Mutating a minibinder against the serine-protein kinase RsbW

The target was RsbW from Bacillota: MCDPLIQLIVPADQSMMLVIRLATAGALARAQLTVDAIDDLKMAVEEACTLMISQECPPTKLYLEFFRRESAMDIHVHGEPGAVCVCGMDEGELDVVCAILNALSDAAEIDFADGRIRNILLTKDLSR

The starting binder was: NFERLFERVKEMAPNSHKKEPVKPILAMLIKLVKDSDDDDDELLEELFSFYYYIEYNDDDDDV

All structures and binding outcomes here were computed predictions, not measurements.

Round 1 applied L5I/R8H/K18Q/L29I to the starting binder, the first reference. L5 had packed against target E93 and V96, R8 had formed salt bridges with target E46 and E47, K18 had paired with target D40, and L29 had grazed target V96. With these mutations, the binder likely ranked far below the reference. No reliable pose emerged, perhaps because two positive charges facing acidic residues were gone.

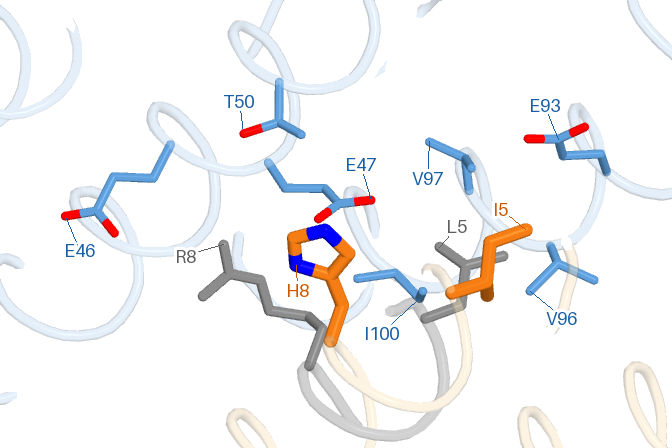
L5I and R8H near target E46, E47 and V96, with old side chains gray, new ones orange and target residues blue. Here and below, any dashes link polar atoms that lie close in one sampled model; some don't hold up in repeat predictions, and the text doesn't count them.

Round 2 tried N1S/L5H/L44Y/I54V. N1 had hydrogen-bonded to target E93, which L5 also touched, while L44 and I54 lacked steady contacts. This binder was expected to bind far less avidly than the reference. It could not be placed confidently, and no single mutation could be blamed.

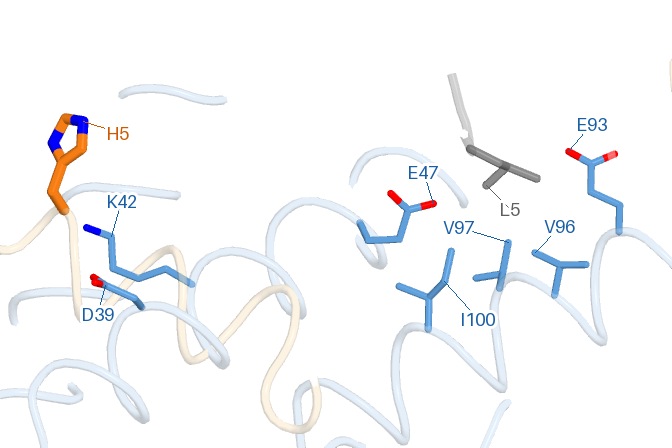
L5H overlaid on the reference pose, near target E47, E93 and V96.

Round 3, N1H/R4Y/L5A/R8D, changed four contacting residues, including R4, which had paired with target E47 and rested against T50. Predicted binding was far worse, with no dependable pose. Aspartate at position 8 plausibly repelled the glutamates that arginine had attracted.

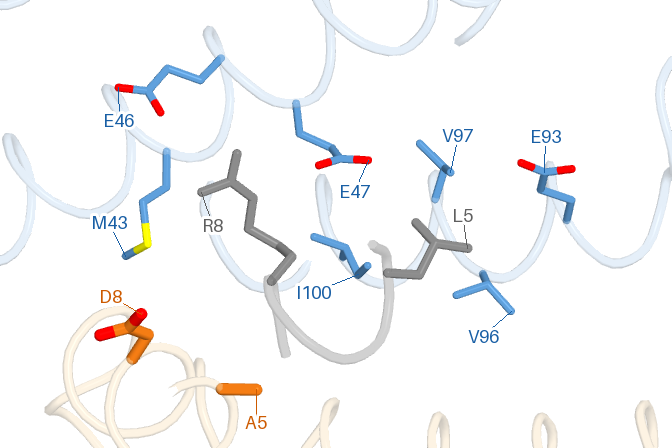
R8D and L5A overlaid on the reference pose, near target E46, E47 and V96.

Round 4, N1T/R4Y/L5F/N15D, revisited three of those positions and added N15, which had brushed target D40. Modelled with the target, the variant was seemingly a weaker binder. Its placement was uncertain, but a more negative binder may have suited this acidic surface poorly.

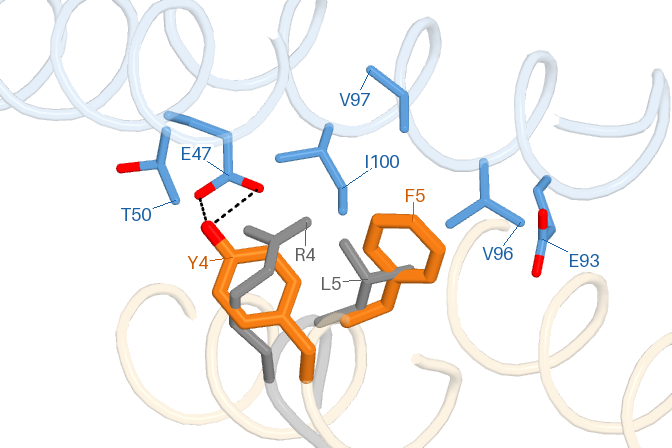
L5F and R4Y near target E47, T50 and E93.

Round 5 introduced R4M/H17K/K18H/D41E. R4 and K18 had made salt bridges, H17 had leaned on target D36, and binder D41 had no steady contact. Relative to the reference, the mutations seemed to favor complex formation in the model. K17 now bridged target D36 and D40, H18 hydrogen-bonded to that D40, N15 to that D36, and M4 retained contact with target T50. Fuller engagement of the aspartates probably outweighed the lost salt bridges. This design became the reference.

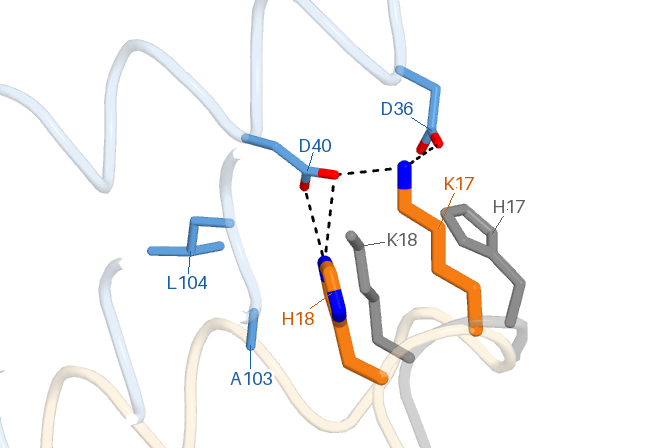
H17K and K18H near target D36 and D40.

Round 6 tried L5I/R8N. In the new reference, L5 touched target V96 and V97, while R8 bridged target E46 and E47 and lay against M43 and I100. With this pair, the binder likely ranked far below the reference. No trustworthy pose resulted, and losing the charge at position 8 was again a plausible cause.

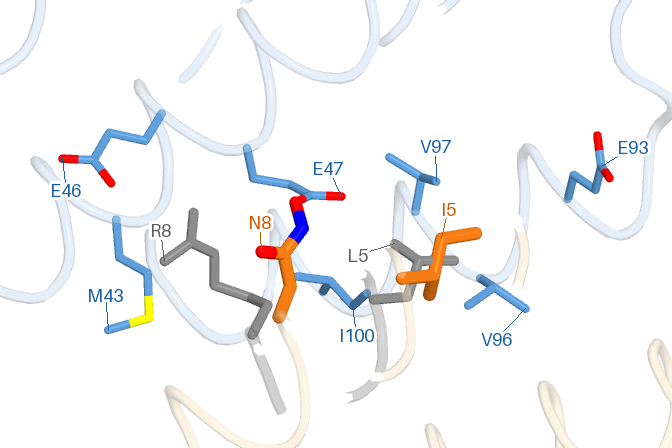
L5I and R8N near target E46, E47, V96 and V97.

Round 7, R8K/L32T, changed the same arginine along with L32, which had sat against target G92. The binder was expected to bind about as avidly as the reference, which was kept. K8 still bridged target E46 and touched M43, and T32 still met target G92. A long, positive side chain apparently sufficed, even without the bridge to target E47.

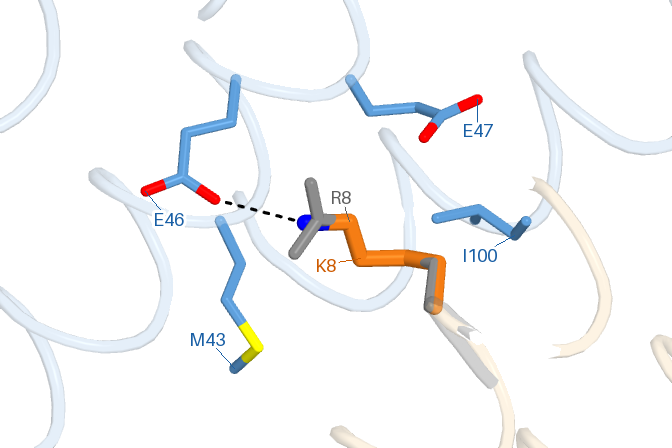
R8K near target M43, E46 and E47.

Round 8 tested V9A/N15D/S16P/L44Y. V9 had touched target I100 and N15 had hydrogen-bonded to target D36, while the others had no steady partner. Predicted binding was essentially unaffected, and the reference stayed. A9 lost its contact and D15 approached the like charges of target D36 and D40, while L29 gained packing against target V96. Neither lost contact appeared essential.

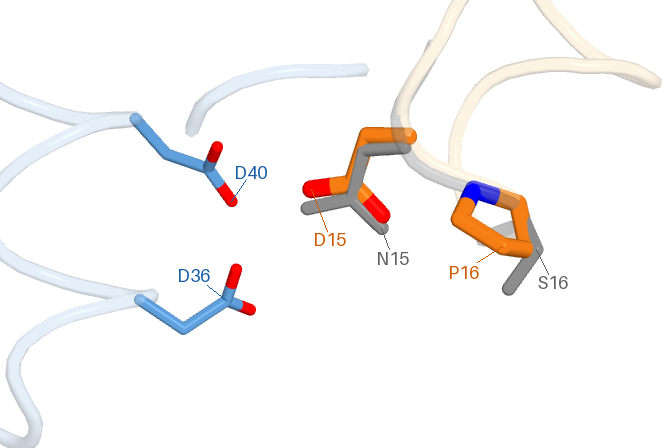
N15D and S16P near target D36 and D40.

Round 9 made E11Q/I25A. E11 had rested on target M43, and I25 on target A99 and I100. In the modelled complex, the variant was seemingly a much weaker binder, with no settled pose. Trimming isoleucine to alanine probably removed important hydrophobic packing.

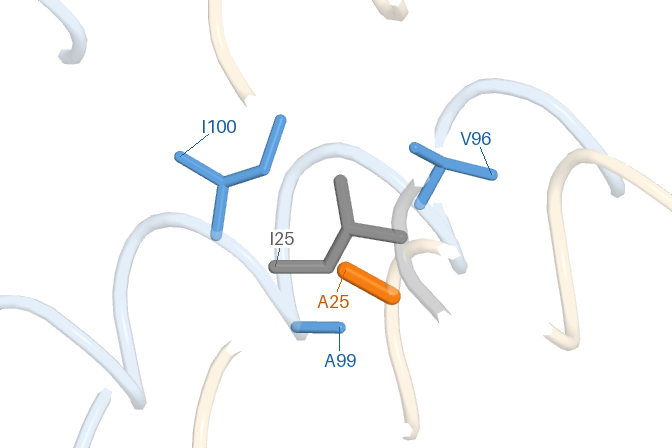
I25A near target V96, A99 and I100.

Round 10, L5F/E11D/K17E/L29N, altered both leucines near target V96, the contact with target M43, and the lysine bridging target D36 and D40. Relative to the reference, the set seemed to strongly disfavor complex formation in the model. No reliable pose was found. Placing glutamate beside two aspartates was one likely cost.

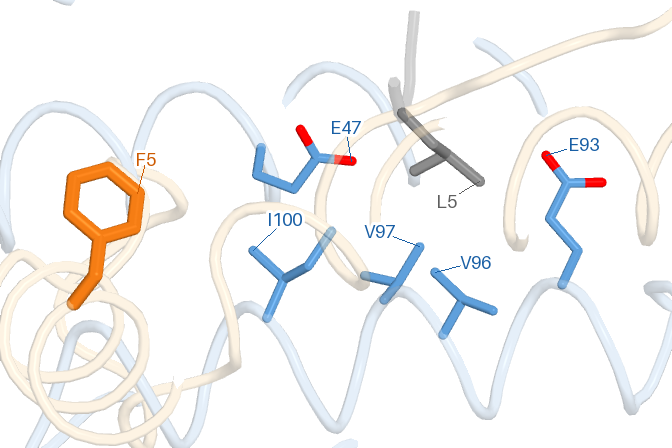
L5F overlaid on the reference pose, near target E93, V96 and V97.

Round 11 tried L5H/P21A. L5 had packed against target V96 and V97, and P21 had only grazed target A103. With these mutations, the binder likely ranked above the reference, and replaced it. H5 hydrogen-bonded to target E47 and E93 while still touching V96, whereas A21 remained peripheral. Histidine seemed to suit this boundary between acidic and hydrophobic surfaces. L5H had also appeared in the unfavorable round 2, so its value probably depended on the accompanying residues.

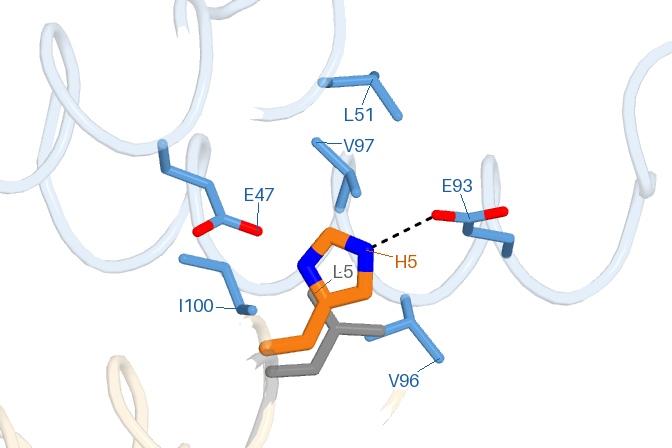
L5H near target E47, E93 and V96.

Round 12 introduced F2Y/M4E/E11D/L29N. F2 had touched target E93, M4 target Q14 and T50, E11 target M43, and L29 target V96. This binder was expected to bind much less avidly than the reference. Its pose was unresolved, though an added acid and a lost hydrophobic contact could both have contributed.

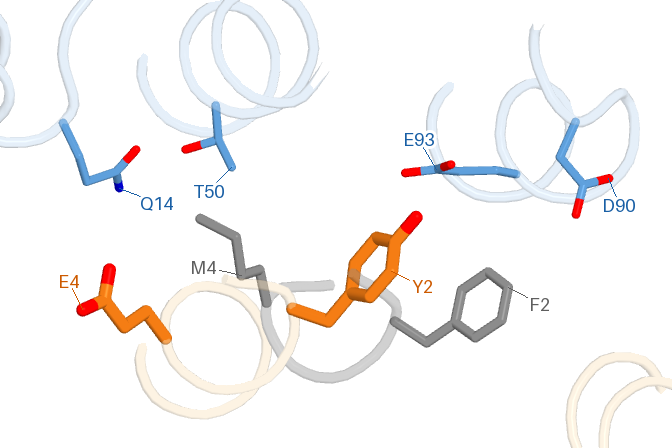
F2Y and M4E overlaid on the reference pose, near target Q14, T50 and E93.

Round 13 tested E11Q/P14M/A27L/Y56K. E11 had lain against target M43, close to the like charge of target E46, and the other three had no steady contacts. Predicted binding was better, making this the reference. Q11 kept its packing, M12 gained contact with target I100, and H18 with target L104. Relief of repulsion was the likeliest explanation, although E11Q was not tested alone. The result also pointed to I25A as the liability in round 9.

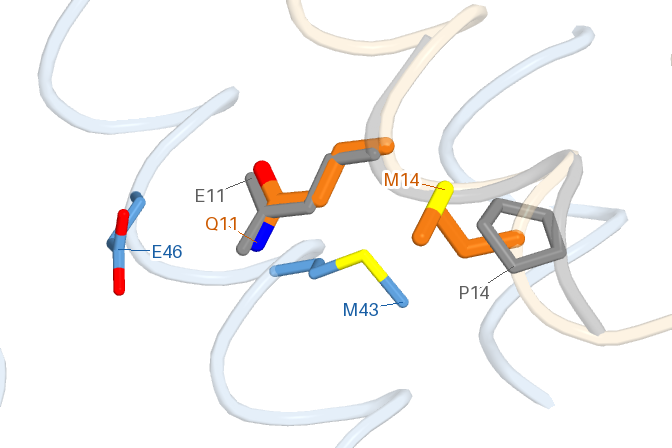
E11Q and P14M, shown with target M43 and E46.

Round 14 made N15D/H18Q/L29I/L32M. N15 and H18 had hydrogen-bonded to target D36 and D40 respectively, and the leucines had touched target V96 and G92. Modelled with the target, the variant was seemingly a far weaker binder. Both hydrogen bonds vanished, as did the packing of position 18 against target L104, while I29 and M32 kept their contacts. Since N15D had been tolerated in round 8, suspicion fell on H18Q or the combined loss.

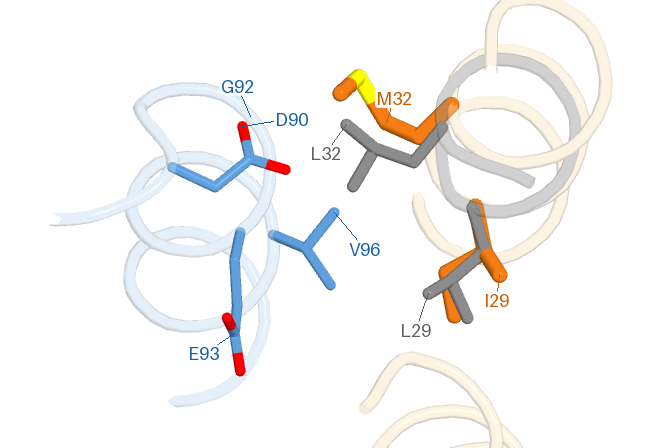
L32M and L29I near target G92 and V96.

Round 15 tried M12E/L29Y. M12 had nestled among target M43, I100 and L104, and L29 against target V96. Relative to the reference, the pair seemed to sharply disfavor complex formation in the model. No convincing pose emerged, plausibly because burying a charge in that hydrophobic patch was costly.

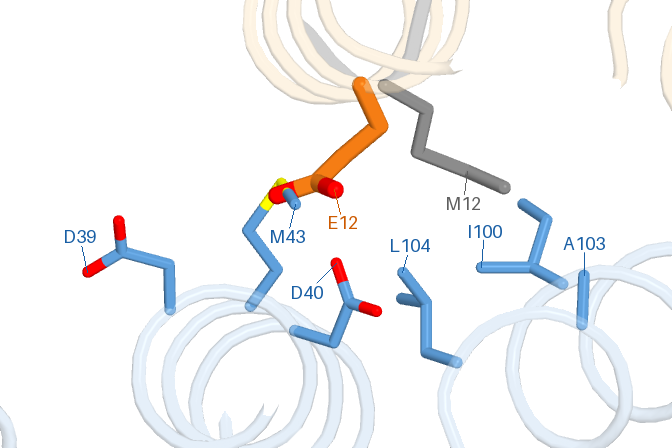
M12E overlaid on the reference pose, near target M43, I100 and L104.

Round 16 tested F2Q/L29N. F2 had only skimmed target D90 and E93, while L29 had packed against target V96. With these mutations, the binder likely ranked below the reference. Q2 had no steady contact and N29 scarcely reached the valine. The lost hydrophobic contact seemingly outweighed packing gained elsewhere.

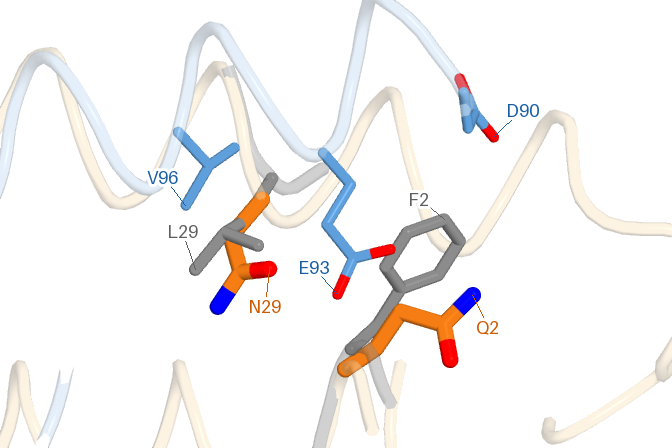
L29N and F2Q near target D90, E93 and V96.

The best design carried the mutations of rounds 5, 11 and 13 and was predicted to bind far better than the start, with a confidently modelled interface: NFEMHFERVKQMAMNSKHKEAVKPILLMLIKLVKDSDDDDEELLEELFSFYYYIEKNDDDDDV

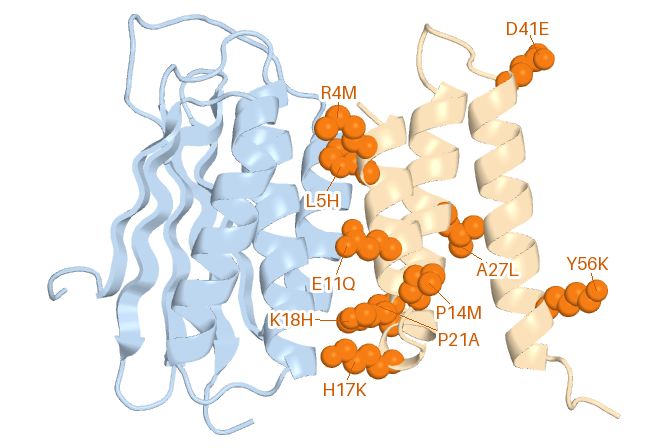
The final complex, with the target pale blue, the binder pale orange and side chains that differ from the start as orange spheres.

The predictions favored a binder whose first two helices covered the target's hydrophobic patch and met the surrounding acids with positive or hydrogen-bonding groups. That meant arginine or lysine at position 8 facing target E46 and E47, lysine at 17 and histidine at 18 facing target D36 and D40, and, in this background, histidine at 5 between target E47 and E93 and neutral glutamine at 11. Hydrophobic side chains were favored at 12, 25 and 29, against target M43, V96, A99, I100 and L104, while positions 9 and 32 tolerated smaller residues. Although mutations always came in groups, the predictions argued against removing the charge at 8, placing acids at 4, 12 or 17, shrinking I25, or making L29 polar.